User: The target is a TIR domain-containing protein from Vitis vinifera: MDDQLRRGQEISPALVKAIEESRFSVIVFSKNYASSTWCLEELVKIIDCTMAMGHAALPVFYNMDPSHVRKQTGSFAQAFAKHEEVYKEQMEKVIKWRVALTEAANISGWDSRARHGVTMPRYPWTDGPEYITQCPI

The starting antibody Fv, numbered sequentially along each chain: VH: QVQLKESGPGLVAPSQSLSITCTVSGFSLLSSTIHWVRQPPGKGLEWLGVIAFSGSTYYNSALMSRLSINRDNSKSQVFLKLNSLQTDDTAIYYCARERISSPNRLDYWGQGTLVTVSA VL: DIQMTQSPASLSASVGETVTITCRASENVYSNVAWYQHKQGKSPQLLVYNADSLDEGVPSRFSGSGSGTQFSLKINSLQPEDFGSYYCQHSFRPPRTFGGGTKLEIK

A model of the two together, with the target as the first chain:
């Protein structure tokens, strides 16, 4: 196992600035999303910006039931069982990841699944720079 | 029952520092954002700053050189510190909650604590 | 920073009248505006969020409207308990500025 994945590598200051300077963030959830602690840290920053700075977020569920993201079930349950073991001395970090996933699945009221296509956002859009998740599918 | 309660020093001398504690109950700081707002006598509400669920802070630009917000999640407490006090820092200080699941609104406020900055 | 210009600063009205308070943002804040009622000696209370959504328990005589840079709070058929101060606040980005307030007094 890569030690960087186990330790929850932080996103770079340049990436933090890019998220903060955007008005709108695209997040793509897939089966293996929650196994990457870097992706979870990116998500925490995106959700921070939607809460504290009024940014919009557009979650896209790629071949994935949104309830699995919201409740951390399925492949996410396995990922979090490992995170709770690896990060038992830093459980606040694991809790923040779970909260961010739950809020991403709920924040816009989006209801989309791959077999039904991508649901359009219900937010008013802004003219402004977008941030697209750097997490691979 | 969601509650927020501010506890402050009451009277403070100019040039000193102000410390106010917001104690919360009925909800988790890990799922909420806590805002600080003040109202000087005879004036309107002034937003001071916020500590997000992640622990990140954002401050009113006019105050950011003097202001810090911290928290202790295990004690359910949020702390406001304002340095280099002036008499125009006299105000009622409030803490208020914004839920991550219900954003863009301060749904519960503390009762407020009056801080008077006087020689 | 985004400025919220609220008007009028003060308003006198009688019970049963309808009043409108306005708030203008210096930049597009979309629908990210809330309205609070603040009575002397009490904490502020949320009335409206997201420009036009009424908070739970708020009487239906209150309504909010607007988007972009222009916002209004309307109070139909004023009741004695409605007198006090009203504030708009945007939530688009920090600082989350309040309007200057409107003091609603009995005529």
């Amino acid at each position: 196992m890569d030690d960087q994945l186990r330790r929850g590598q932080e996103i770079s200051p340049a990436l933090v600035k890019a998220i903060e300077e955007s008005r709108f963030s695209v997040i793509v959830f897939s089966k293996n999303y929650a196994s990457s602690t870097w992706c979870l840290e990116e998500l925490v920053k995106i959700i921070d910006c939607t809460m504290a700075m009024g940014h919009a977020a557009l979650p896209v569920f790629y071949n994935m039931d949104p309830s699995h993201v919201r409740k951390q079930t399925g492949s996410f349950a396995q990922a979090f069982a490992k995170h709770e073991e690896v990060y038992k001395e830093q459980m606040e970090k694991v809790i923040k990841w779970r909260v961010a996933l739950t809020e991403a699945a709920n924040i816009s009221g989006w209801d989309s699944r791959a077999r039904h296509g991508v649901t359009m956002p219900r937010y008013p859009w802004t003219d402004g720079p977008e941030y697209i998740t750097q997490c691979p599918i | 029952q969601v509650q927020l309660k501010e506890s402050g020093p009451g009277l403070v001398a100019p040039s000193q520092s102000l410390s106010i504690t917001c104690t919360v109950s009925g909800f988790s700081l890990l799922s909420s954002t806590i805002h600080w707002v003040r109202q000087p006598p005879g004036k309107g509400l002034e937003w001071l700053g916020v500590i997000a669920f992640s622990g990140s802070t954002y401050y009113n630009s006019a105050l950011m050189s003097r202001l810090s917000i911290n928290r202790d999640n295990s004690k359910s407490q949020v702390f406001l510190k304002l340095n280099s006090l002036q008499t125009d820092d006299t105000a009622i200080y409030y803490c208020a909650r914004e839920r991550i699941s219900s954003p863009n609104r301060l749904d519960y406020w503390g009762q407020g604590t009056l801080v008077t900055v006087s020689a | 920073d985004i400025q919220m210009t609220q008007s009028p600063a003060s308003l006198s009205a009688s019970v049963g009248e309808t009043v409108t308070i306005t708030c203008r943002a210096s930049e597009n804040v979309y629908s990210n505006v809330a309205w609070y009622q603040h009575k002397q000696g009490k904490s502020p209370q949320l009335l409206v969020y997201n420009a036009d959504s009424l908070d739970e328990g708020v009487p239906s005589r209150f309504s909010g409207s607007g988007s972009g840079t222009q916002f209004s709070l309307k109070i139909n058929s004023l009741q004695p308990e409605d007198f006090g101060s009203y504030y708009c606040q945007h939530s688009f980005r920090p600082p989350r500025t309040f309007g200057g307030g409107t003091k609603l007094e009995i005529k």

All structures and binding outcomes here are predictions from modeled complexes, not measurements.

The first round makes heavy-chain F53N. What happens?

Reply: Heavy-chain F53, in CDR-H2, rests against target I47, D48 and V99. The mutation is predicted to be deleterious, so the starting design remains the parent sequence. No reliable pose emerges, though a small polar amide is probably a poor match for this partly hydrophobic patch.

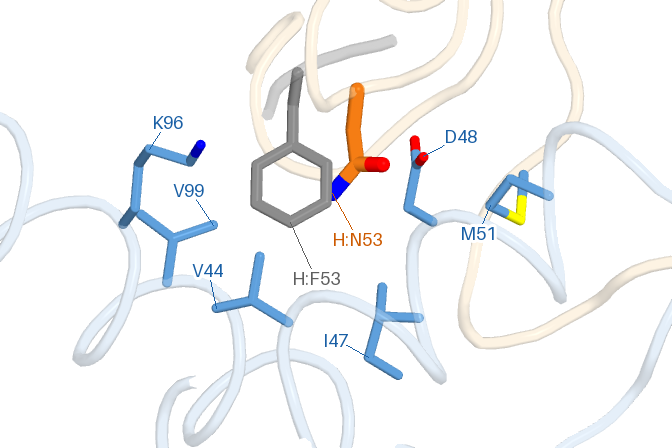
Heavy-chain F53N is shown near target I47, D48 and V99, with the old side chain gray, the new one orange and target residues blue. Each close-up shows one of several predicted models, with close polar atoms joined by dashes; the text goes by what most predictions agree on, which may be fewer bonds.

User: What about heavy-chain S101K with light-chain R96F?

Reply: The backbone of heavy-chain S101, in CDR-H3, hydrogen-bonds to target E103, while light-chain R96, in CDR-L3, bonds to the backbone of target M51. The pair is predicted to be deleterious and is dropped. The modeled complex is too uncertain to explain why, and neither mutation can be blamed individually.

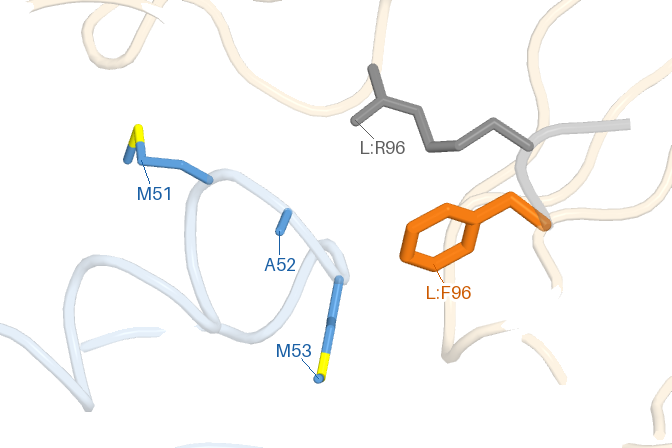
Light-chain R96F is shown with target M51, A52 and M53.

User: How does heavy-chain N104K fare?

Reply: This CDR-H3 asparagine has no consistent contact with the target. Lysine is predicted to be strongly beneficial and enters the parent sequence. It only grazes target T50 and G54, which hardly explains so large a gain, although its longer reach may bring its charge near backbone carbonyls.

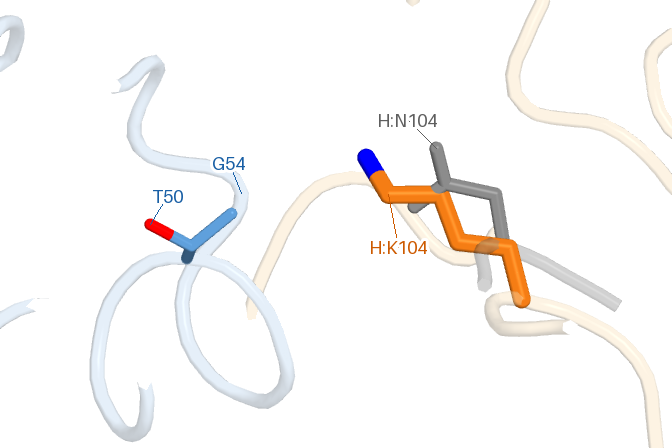
Heavy-chain N104K is shown with target T50 and G54.

User: And light-chain F92G?

Reply: Light-chain F92, in CDR-L3, shares a backbone-to-backbone hydrogen bond with target G54. Glycine is predicted to be deleterious here and is not kept. It merely brushes target A52, M53 and G54, while light-chain R93 gains a backbone bond to target M53. Added flexibility may disturb the way this parent's loop sits.

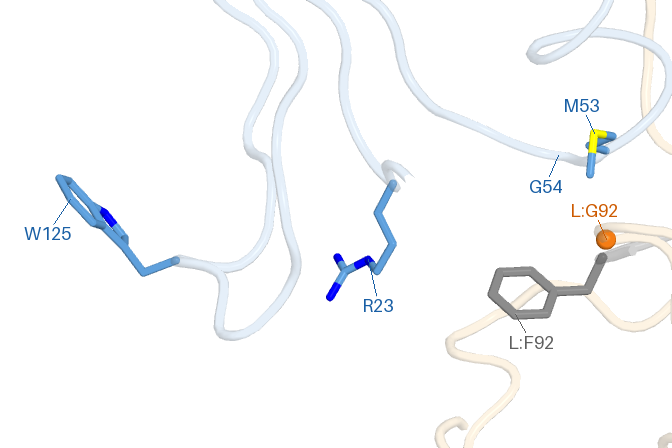
Light-chain F92G appears with target R23, M53, G54 and W125.

User: What does heavy-chain I100A do?

Reply: Heavy-chain I100, in CDR-H3, lies against target M51, V99 and E103. Shortening it is predicted to be deleterious, so isoleucine stays. Alanine still meets target M51 and E103 but no longer reaches V99. The lost hydrophobic coverage probably outweighs the contacts gained by heavy-chain F53 and S101.

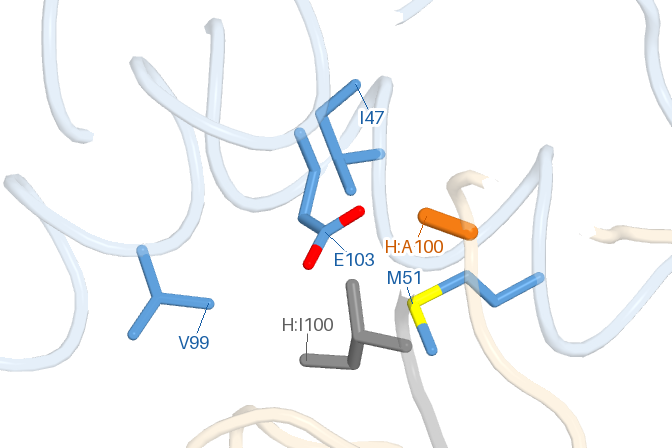
Heavy-chain I100A is shown among target I47, M51, V99 and E103.

User: The next round pairs heavy-chain Y58N with light-chain P94T. What is the result?

Reply: Heavy-chain Y58, in CDR-H2, and light-chain P94, in CDR-L3, both lean on target A52 and M53. Together the mutations are predicted to be beneficial, and both join the parent sequence.

Light-chain T94 hydrogen-bonds to the backbone of both target residues, while heavy-chain N58 only skims them. The pose shifts: heavy-chain S31, V50 and A52 gain contacts, and heavy-chain L30, S54 and N73 lose some. Threonine offers a hydroxyl and a backbone NH that proline lacks, which plausibly suits exposed target backbone, but this round cannot separate the two mutations.

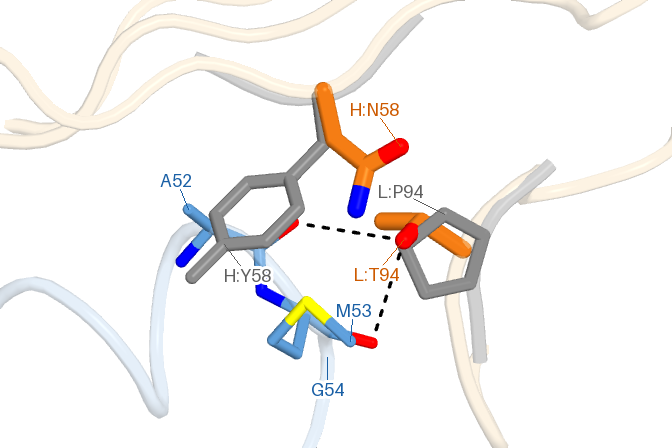
Light-chain P94T and heavy-chain Y58N are shown with target A52, M53 and G54, with the old binder laid onto the new pose.

User: How about heavy-chain S31K and S56R together?

Reply: Heavy-chain S31, in CDR-H1, touches target E103, and heavy-chain S56, in CDR-H2, hydrogen-bonds to target D48 through both backbone and side chain. This combination is predicted to be deleterious, leaving the parent sequence unchanged.

The arginine forms a salt bridge with target E20 but gives up the side-chain bond to D48, and the lysine scarcely reaches target V99 and E103. Heavy-chain G55 also loses its bond to target D48. Long side chains may disrupt a close polar fit, though either mutation could be responsible.

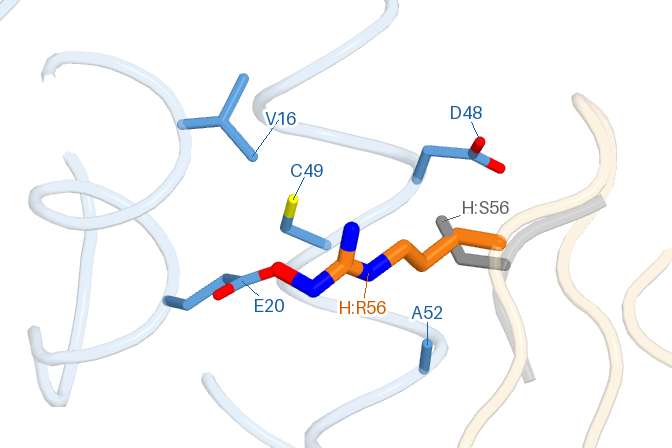
Heavy-chain S56R appears with target E20, D48 and A52.

User: What follows from heavy-chain E98R with light-chain R96T?

Reply: Heavy-chain E98, in CDR-H3, sits against target M51, and light-chain R96 lightly contacts target M51 and G54. The pair is predicted to be strongly deleterious and is discarded. Both new residues make only glancing contact, the pose moves, and the backbones of heavy-chain F53 and S54 lose their bonds to target D48. Altering two charges may unsettle the loops, with each mutation's share unknown.

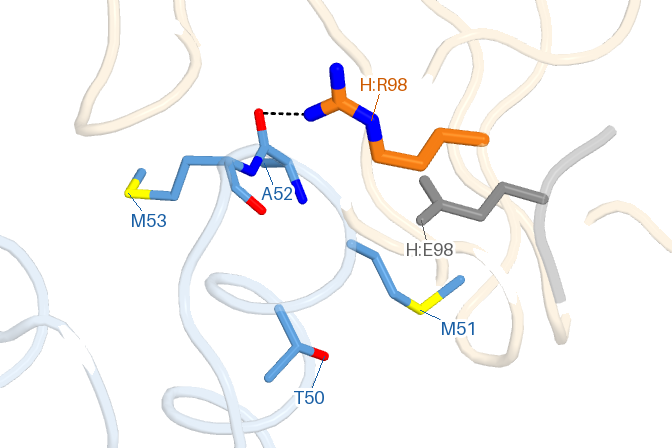
Heavy-chain E98R is shown with target T50, M51, A52 and M53.

User: And light-chain F92W?

Reply: In the current parent sequence, light-chain F92 lies against target R23 and T126. Tryptophan is predicted to be strongly deleterious, so phenylalanine stays. The larger ring only grazes target R23, G54 and W125, and light-chain T94 loses its hydrogen bonds to target M53. The extra bulk may displace CDR-L3, a cost that new contacts elsewhere apparently fail to offset.

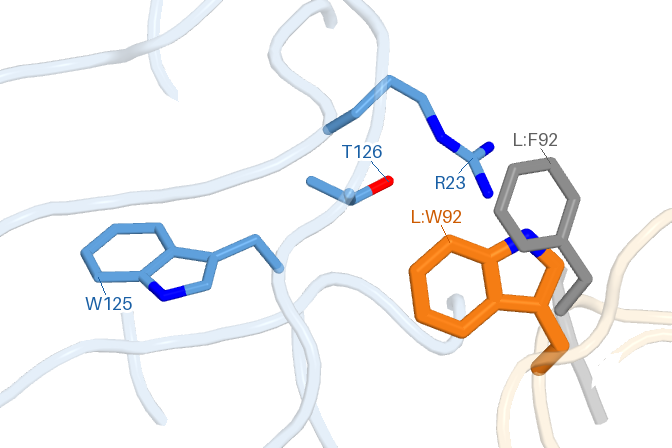
Light-chain F92W appears with target R23, W125 and T126.

User: What happens with heavy-chain F53M?

Reply: Heavy-chain F53 now contacts target V44, I47, D48, K96 and V99, with a backbone hydrogen bond to D48. Methionine is predicted to be beneficial and is carried forward. It keeps that bond and nestles against target I47 and K96. Heavy-chain L30 replaces S54 in packing against target K96, and heavy-chain T33 meets target M51. A flexible hydrophobic side chain may let neighboring residues settle while still covering the patch, as asparagine presumably cannot.

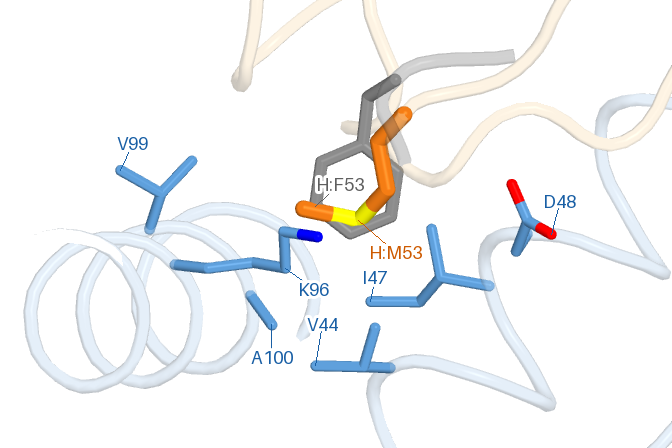
Heavy-chain F53M is shown among target V44, I47, D48, K96 and V99.

User: What about heavy-chain M53N?

Reply: That methionine touches target I47 and K96 and bonds through its backbone to D48. Replacing it is predicted to be strongly deleterious, so it stays. Asparagine retains only a faint contact with target I47, and hydrogen bonds from heavy-chain S54 to target K96 and from light-chain T94 to target A52 disappear. Together with the first round, this suggests the position needs a sizable nonpolar side chain.

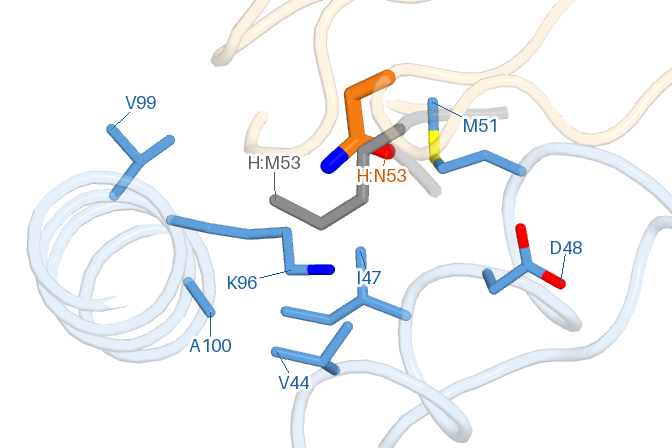
Heavy-chain M53N is shown with target I47, D48, K96 and V99.

User: How does light-chain F92S fare?

Reply: Light-chain F92 now rests on target R23 alone. Serine is predicted to be neutral, and the parent sequence stands. It hydrogen-bonds to target R23 through backbone and side chain, perhaps an even trade for the ring's packing.

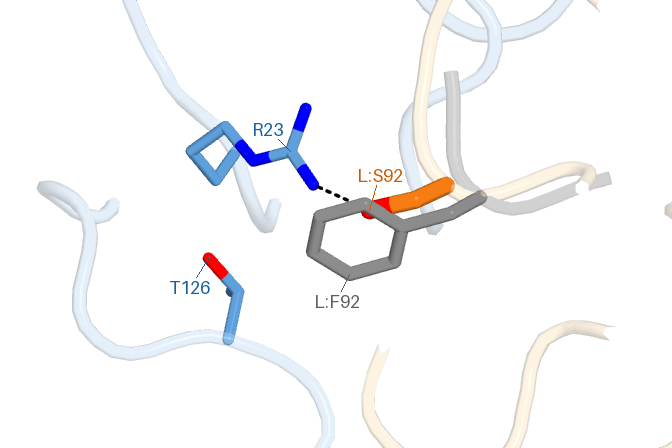
Light-chain F92S appears with target R23 and T126.

User: And light-chain F92G on this parent sequence?

Reply: The ring being removed again lies against target R23. This time glycine is predicted to be neutral, and it is not adopted. It just brushes target G54. Unlike the earlier parent, this one has no bond from light-chain F92 to target G54 to lose, and light-chain T94 may now hold the loop in place.

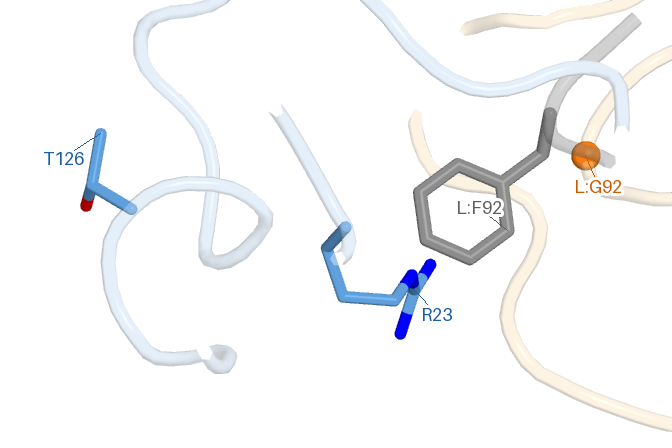
Light-chain F92G is shown with target R23 and T126.

User: What does light-chain F92M do?

Reply: It replaces the same phenylalanine contact with target R23. The mutation is predicted to be neutral, so the parent sequence is retained. Methionine makes only fleeting contacts around target R23, G54, H55 and W125 through D127, suggesting that this side chain now contributes little.

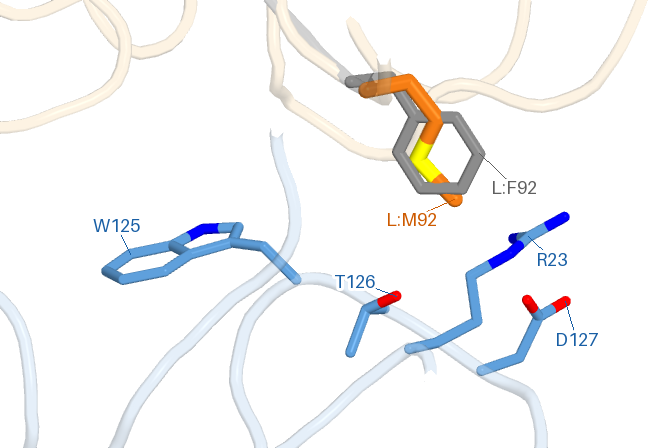
Light-chain F92M appears with target R23, W125, T126 and D127.

User: How about heavy-chain P103Y?

Reply: Heavy-chain P103, in CDR-H3, presses against target M51. Tyrosine is predicted to be deleterious and is left out. It finds no lasting contact, and the pose shifts, rearranging the contacts of CDR-H1. Proline's compact, rigid ring probably both shapes the loop and fits against the target methionine.

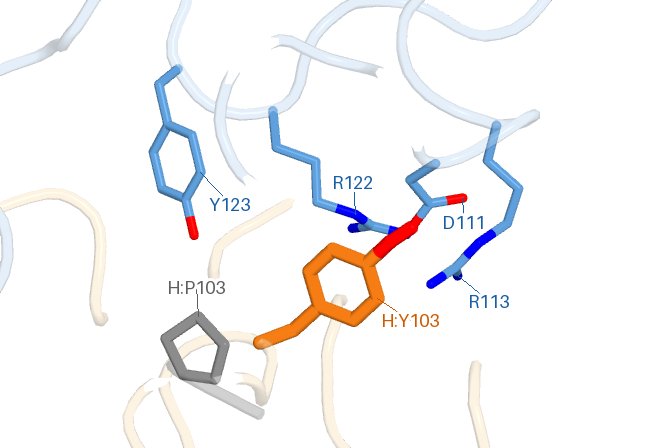
Heavy-chain P103Y is shown with target D111, R113, R122 and Y123, with the old binder laid onto the new pose.

User: And heavy-chain S101G with light-chain N50S?

Reply: Heavy-chain S101 hydrogen-bonds to target E103 through backbone and side chain and also touches N106. Light-chain N50, in CDR-L2, has no stable target contact. The pair is predicted to be strongly deleterious and is not kept. Glycine only skims target E103 and N106, and light-chain S50 still makes no regular contact. Losing the bonds to target E103 is the likelier cause, though the mutations are not tested separately.

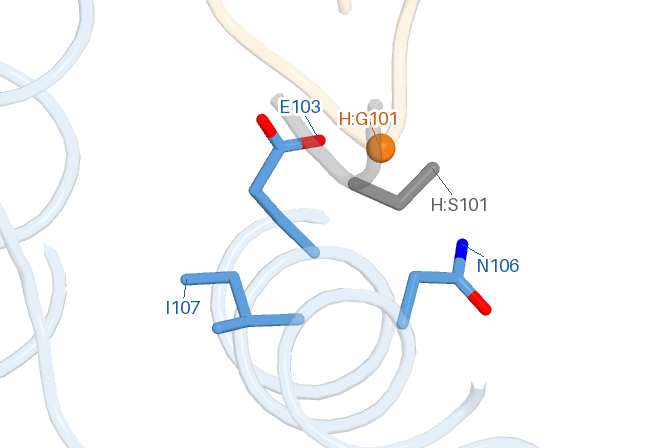
Heavy-chain S101G appears with target E103, N106 and I107.

User: Which design comes out best, and what does this target want from a binder?

Reply: The best design carries heavy-chain F53M, Y58N and N104K with light-chain P94T: VH: QVQLKESGPGLVAPSQSLSITCTVSGFSLLSSTIHWVRQPPGKGLEWLGVIAMSGSTNYNSALMSRLSINRDNSKSQVFLKLNSLQTDDTAIYYCARERISSPKRLDYWGQGTLVTVSA VL: DIQMTQSPASLSASVGETVTITCRASENVYSNVAWYQHKQGKSPQLLVYNADSLDEGVPSRFSGSGSGTQFSLKINSLQPEDFGSYYCQHSFRTPRTFGGGTKLEIK

Relative to the start, this set is predicted to be strongly beneficial, and its interface is modeled with confidence.

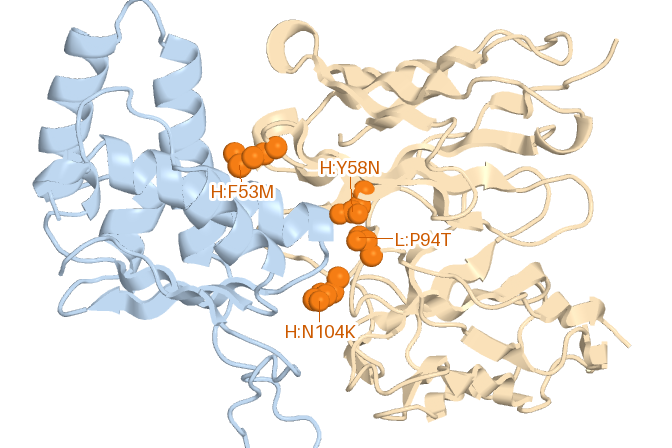
The whole final complex is shown with the target pale blue, the binder pale orange and the side chains that differ from the start as orange spheres.

The predictions favor nonpolar coverage of the target's helical surface around I47 and M51. At heavy-chain 53, methionine is preferred to phenylalanine, and both to asparagine. Heavy-chain 100 favors isoleucine over alanine, and heavy-chain 103 favors proline over tyrosine.

Around that patch, they favor small residues that hydrogen-bond closely: heavy-chain S54, G55 and S56 at target D48, and heavy-chain S101 at target E103, which also forms a salt bridge with heavy-chain R99. The target backbone from A52 to G54 takes hydrogen bonds from heavy-chain N58, light-chain T94 and heavy-chain K104 in the final model, although only the lysine's predicted benefit is isolated.

Light-chain 92 tolerates serine, glycine or methionine in the final design, while tryptophan is strongly disfavored in an earlier parent. The paired rounds also argue, less directly, against putting long cationic side chains in place of the interface serines, removing the heavy-chain S101 hydroxyl, or changing heavy-chain E98 and light-chain R96 together.